Q: How does a nanobody grip a surface where aromatic and aliphatic side chains lie among charged ones? The target is a LysM peptidoglycan-binding domain-containing protein from Micrococcales.

Target: MGYGIGLPADGPGDCAGPAELFIGTWDGKSITEMLRPENVVDMGPREFAEGEVDYDGQGRVATYTVAAGDVVGVIGERLCIYNGVMIANLNGHKGDEPIQPGEVLVINPEAVPGFEYEDPYG

Starting nanobody: EVQLVESGGGLVQPGGSLRLSCTTSTSGSIILITGWYRQAPGKQRELVASIDRRGKLEYADSMKGRFTISRDNARNTVFLEMNNLTTEDTAVYYCNAVAVDDDLEMHPYWGQGTQVTVSS

Here is the predicted structure of the unmutated complex.
């Protein structure tokens, strides 16, 4: 594999383990949580996940800014998130509703002060 | 599994204060919400206060201003500080945790309760 031939090899390697984005409802209230948030690591840009990752003050992945052509499942793979398609639901998309270039996706709700989940289905 | 141990209940005079503690421990579960409910004789169990992993607080309307929930993550302990108590605050207070278990479903867990009695 020719990763970084002629360039510094400073990527993280393999995912340490999967993280999982949890979205559920308890007592009529929505609960959103990145389970195993320490496992969320940027593995670097790839085709269909070329956007920009931003971090909070503690070094946690907080948001992802969508590039043209990005696919949410591949964004999840780049970030070591087992169920990456749920990133779309977290950010208000239903079903196969596409993410849009320039959209800022919340990845870890705990890392984004003031984030409020709005269930796209209700 | 989630285990919850309450402490801090007891007898107090009207106008007094108490601090309840709830220490949690887990095996295979991830706690999403910890909180306090209470049940007075002949009444339904009602929410008092809750705190989620991000520190977002919720209080029942009747408790606002008098009760404070807080958390010490280092000791896995959630506190309920109760001030300006009245006889209507007499109840069994229950610690509650909502957690995701290995089945990826949310389940409630309850402590055994601690009695708070407000009387002269």
């Amino acid at each position: 594999m020719g990763y970084g031939i002629g360039l510094p090899a400073d990527g993280p390697g393999d995912c340490a383990g999967p993280a999982e984005l949890f979205i559920g409802t308890w007592d009529g209230k929505s609960i959103t949580e990145m389970l195993r948030p320490e496992n969320v690591v940027d593995m670097g840009p790839r085709e269909f996940a070329e956007g920009e990752v931003d971090y909070d003050g503690q070094g946690r992945v907080a948001t992802y800014t969508v590039a043209a052509g990005d696919v949410v499942g591949v964004i999840g793979e780049r970030l070591c998130i087992y169920n990456g398609v749920m990133i779309a639901n977290l950010n208000g998309h239903k079903g196969d509703e596409p993410i849009q270039p320039g959209e800022v996706l919340v990845i870890n709700p705990e890392a984004v002060p003031g984030f409020e989940y709005e269930d796209p289905y209700g | 599994e989630v285990q919850l141990v309450e402490s801090g209940g007891g007898l107090v005079q009207p106008g007094g204060s108490l601090r309840l503690s709830c220490t949690t421990s887990t095996s295979g579960s991830i706690i999403l919400i910890t909180g306090w409910y209470r049940q007075a004789p002949g009444k339904q169990r009602e929410l008092v206060a809750s705190i989620d992993r991000r520190g977002k607080l919720e209080y029942a309307d009747s408790m606002k201003g008098r009760f404070t929930i807080s958390r010490d993550n280092a000791r896995n302990t959630v506190f309920l500080e109760m001030n300006n108590l009245t006889t209507e605050d007499t109840a069994v207070y229950y610690c509650n945790a909502v957690a995701v278990d290995d089945d990826l479903e949310m389940h409630p867990y309850w402590g055994q309760g601690t009695q708070v009695t407000v009387s002269s």

A: It has to cover the nonpolar groups while accommodating the charges. At the start, the binder's CDR1 and CDR3 lie against target F22, W26, I31 and L35, while CDR2 forms salt bridges with target K29 and E33. Numbering runs sequentially along each chain. All structures and outcomes here are computed predictions, not measurements.

Q: What do the binder substitutions L32K and R54P do?

A: They are expected to hurt. In the parent, L32 rests on target F22, I31 and E33, and R54 hydrogen-bonds to target T32. The variant has no reliable pose, so a charge beside nonpolar groups and a proline's constraint on CDR2 are only possible explanations.

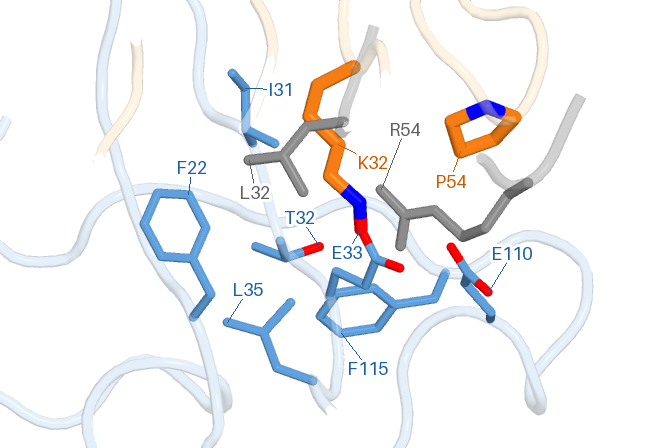
L32K and R54P near target F22, I31, T32 and E33, with old side chains gray, new ones orange and target residues blue. The close-ups each come from a single predicted structure, whose polar contacts are dashed; the discussion ignores those that don't recur across predictions.

Q: What about S50R with P108R?

A: This variant comes out behind in the prediction. Binder S50 has no steady contact, while P108 leans on target W26. Two long, charged side chains may fit poorly, but their placement is uncertain.

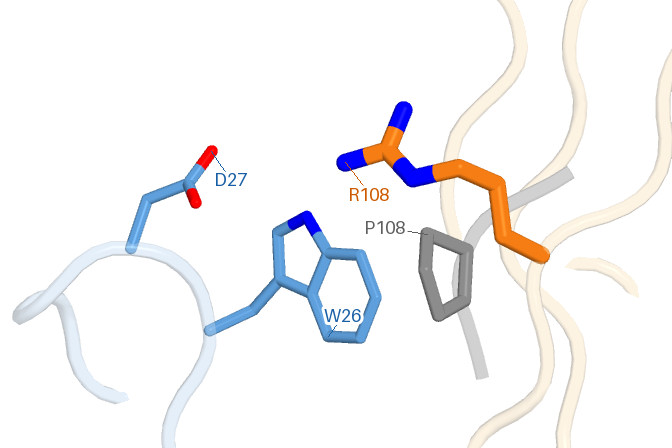
P108R beside target W26 and D27.

Q: And M106F with H107Y, in CDR3?

A: They finish about level, so the parent stays. F106 keeps methionine's contacts with target F22, G24 and T25 but trades W26 for I31. Binder Y107 finds no steady partner. Framework Y37 gains hydrogen bonds to target W26 and D27, without a net benefit.

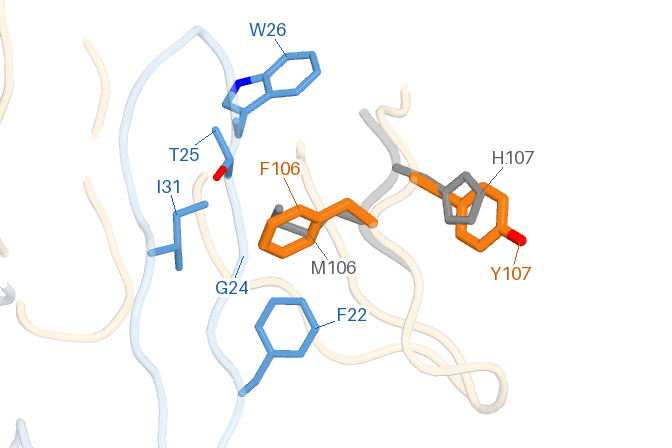
M106F and H107Y with target F22, W26 and I31.

Q: How do R54H, E58R and P108A fare?

A: They are predicted to improve binding greatly, and this variant becomes the parent. H54 hydrogen-bonds to target E33 and E110, replacing arginine's bond to target T32. R58 lies against target K29 without the former salt bridge, A108 still touches target W26, and binder Y37 gains bonds to target W26 and D27. The compact histidine may suit the acidic pair, though no substitution can be credited alone.

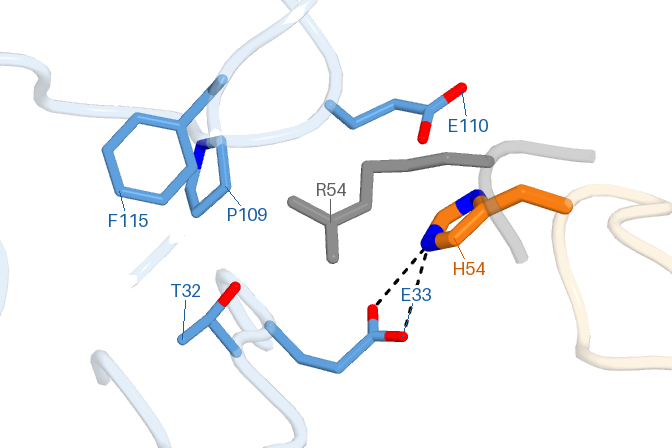
R54H among target T32, E33, P109 and E110.

Q: From that parent, what about H54R, V98L and A108P?

A: The variant is far inferior by the score and cannot be placed with confidence. It removes the histidine that bonds to target E33 and E110 and enlarges two side chains touching target W26, possibly crowding that ring.

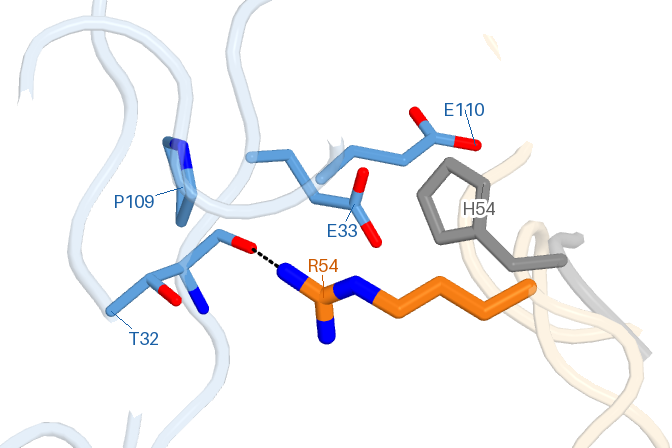
H54R near target E33 and E110.

Q: What happens with R58P and V98T?

A: The prediction is essentially unchanged, and the parent is kept. P58 only grazes target K29, while T98 keeps valine's contact with target W26 and adds a hydrogen bond. Binder Y37 loses its hydrogen bonds, A108 leaves target W26 as binder S50 meets it, and binder D52 sits near the like-charged target E33. Gains and losses may cancel.

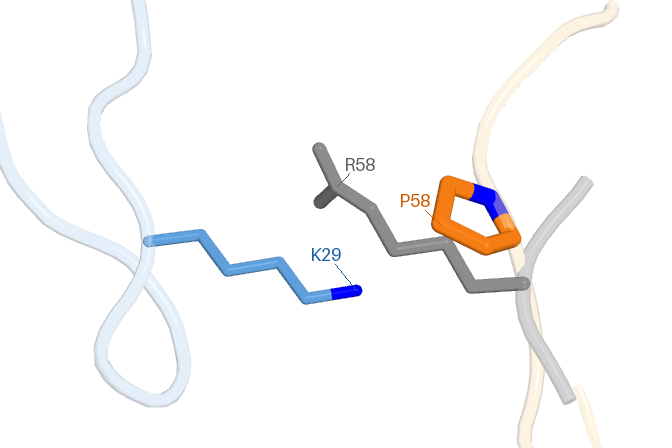
R58P beside target K29.

Q: And I33L, R58D and V100W?

A: Together they are predicted to impair binding. L33 adds target W26 to its contact with I31, and D58 makes a salt bridge with target K29. However, W100 touches only target L35, where valine also reaches F22. Binder H54, L104 and M106 lose packing against target E33, E20 and W26, respectively, so the bulky tryptophan may be shifting the loops.

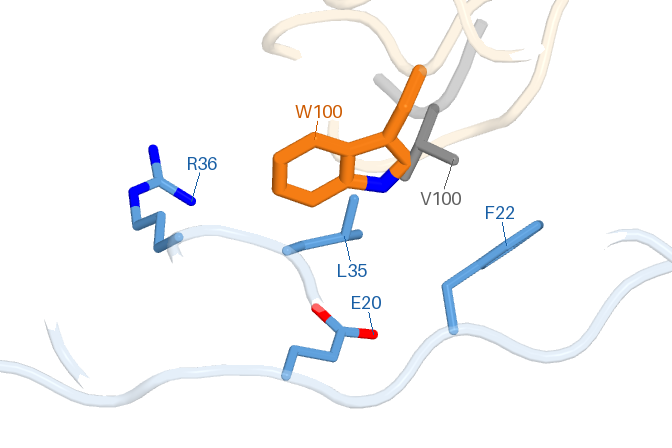
V100W with target E20, F22, L35 and R36.

Q: What about L32Y with V100T?

A: They come out far behind, with no dependable pose. The parent's L32 and V100 both touch target F22. A larger phenol and a new hydroxyl may be poor replacements for aliphatic groups against that ring.

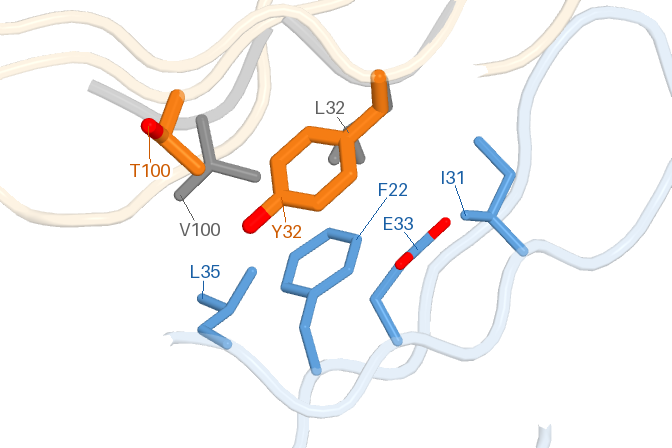
L32Y and V100T laid onto the parent's pose, near target F22, I31, E33 and L35.

Q: How about L104F and A108D?

A: These are expected to hurt badly. In the parent, L104 rests against target E20 and A108 against target W26. The new arrangement is uncertain, but burying a carboxylate beside tryptophan could be costly, as could phenylalanine's extra bulk.

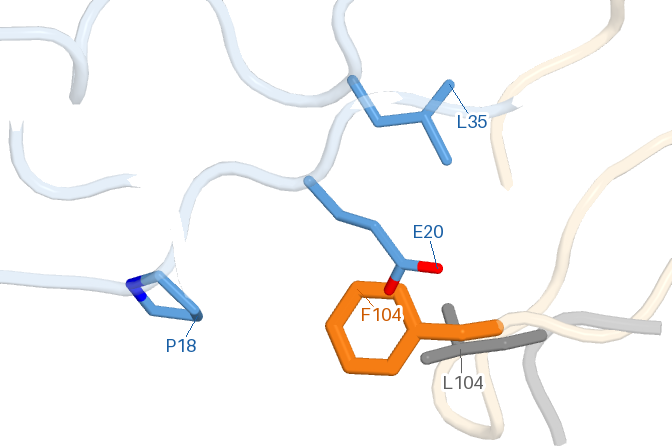
L104F near target P18, E20 and L35.

Q: What do R53Q and V98L do?

A: They are predicted to impair binding severely, and no trustworthy pose emerges. Glutamine cannot reproduce R53's salt bridge with target E33, and leucine adds bulk where V98 meets target W26. Both variants carrying V98L fall far behind, although neither isolates it.

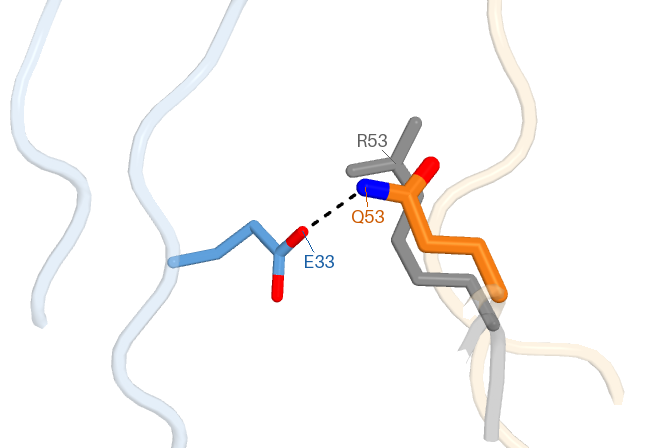
R53Q beside target E33.

Q: And D52N with H107Y?

A: This pair comes out ahead and is carried forward. Neither position has a steady target contact before or after, so contacts do not explain the gain. Removing a negative charge from a loop facing target glutamates may help, but that is an inference.

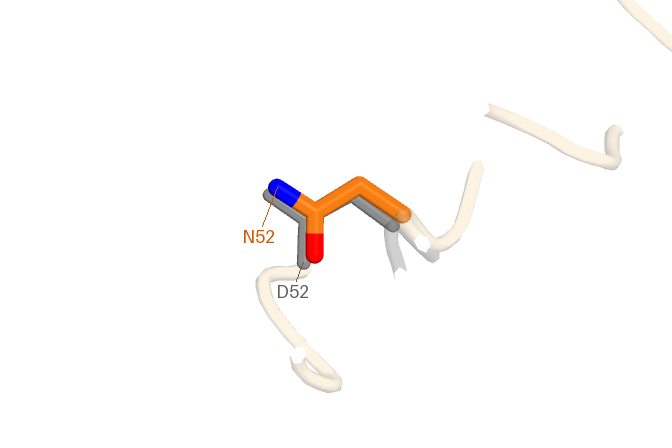
D52N, with no target residue close enough to be drawn.

Q: What about L32R, V100H and A108D?

A: They fall far behind the new parent in the prediction. Nonpolar side chains that cover target F22, I31, L35 and W26 become charged or polar. The pose is unresolved, but stripping water from such groups would plausibly cost more than this surface repays.

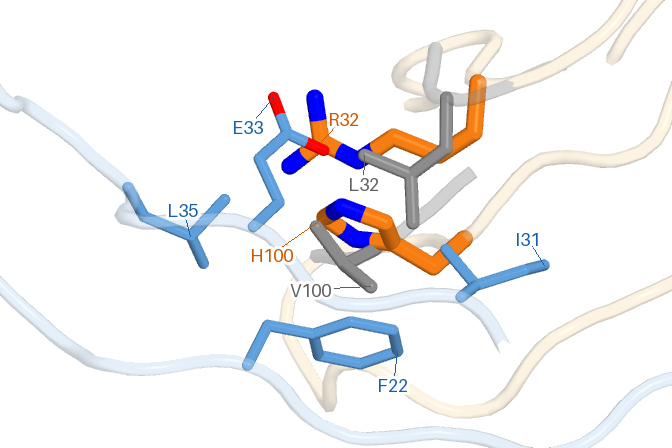
L32R and V100H with target F22, I31, E33 and L35.

Q: How do R53K and N96V fare?

A: The variant is superior by the score and becomes the parent. K53 stays against target E33 without arginine's salt bridge, and V96, like asparagine, only brushes target W26. Binder Y37 gains packing against that tryptophan, while L32 loses touch with target I31. A less polar setting for the tryptophan may help, though the two substitutions are not separated.

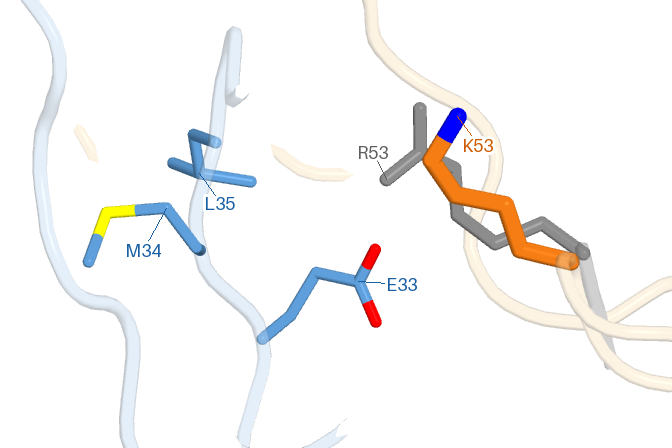
R53K near target E33, M34 and L35.

Q: What happens with H54R and R58E?

A: They are expected to hurt greatly. R54 exchanges histidine's hydrogen bond to target E33 for a salt bridge and also bonds to target T32. E58 adds a salt bridge to target K29, which arginine merely touches. These contacts look favorable and do not explain the drop, although salt bridges often repay little of their desolvation cost.

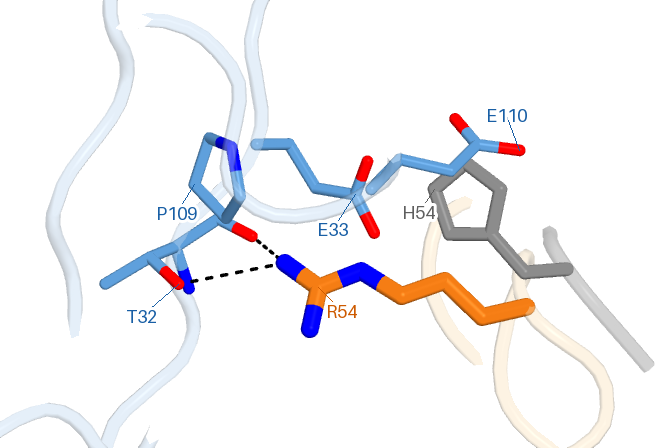
H54R with target T32, E33, P109 and E110.

Q: And L32V with V96T?

A: This variant is far inferior by the score, and its placement is unreliable. Valine may be too short to reach target F22 and E33 as L32 does, while threonine introduces a hydroxyl where V96 skims target W26.

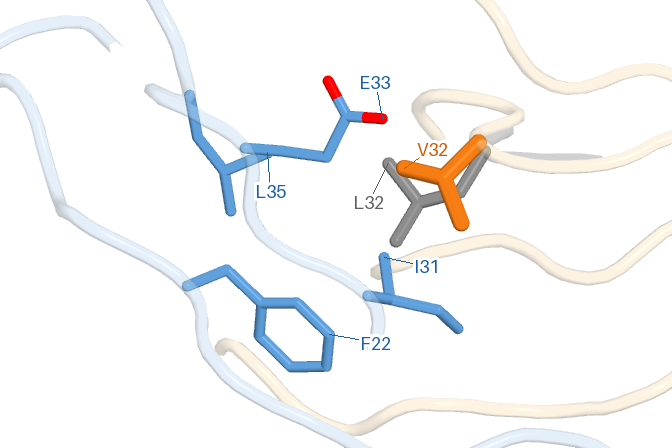
L32V near target F22, I31, E33 and L35.

Q: Which design is best overall?

A: The one carrying D52N, R53K, R54H, E58R, N96V, H107Y and P108A. It comes out far ahead of the start, with a confidently predicted interface.

Its sequence: EVQLVESGGGLVQPGGSLRLSCTTSTSGSIILITGWYRQAPGKQRELVASINKHGKLRYADSMKGRFTISRDNARNTVFLEMNNLTTEDTAVYYCVAVAVDDDLEMYAYWGQGTQVTVSS

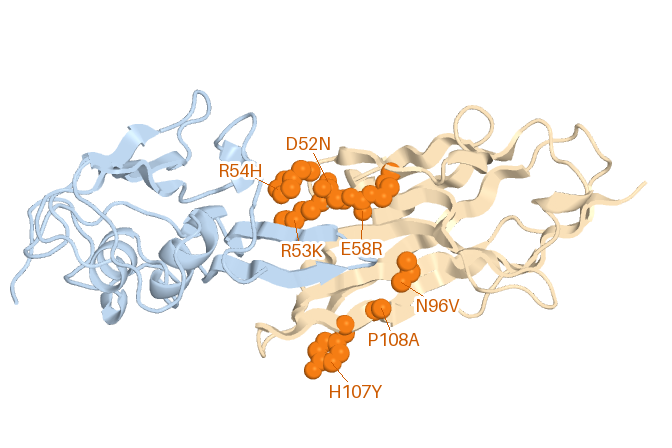
The final complex, with the target pale blue, the binder pale orange and side chains that differ from the start as orange spheres.

Q: What does this target want from a binder?

A: The predictions favor nonpolar cover of moderate size: binder L32, V100 and M106 on target F22, and binder I33, V98, M106 and A108 around target W26. Framework Y37 and W110 also meet that tryptophan, with Y37 hydrogen-bonding to target W26 and D27. Binder I30 covers target L35 and R36, and binder L104 meets target E20.

In CDR2, they favor histidine at 54 against target E33 and E110, with a basic residue at 53. Position 58 takes arginine, and proline is tolerated in one variant, but both variants that make it acidic to pair with target K29 come out behind.

Since every variant combines substitutions, these preferences remain inferences. The predictions argue against polar or charged groups at binder 32, 100 and 108, resizing L32, and extra bulk at 98 or 100, and they give no reason to choose a substitution merely because it adds a salt bridge.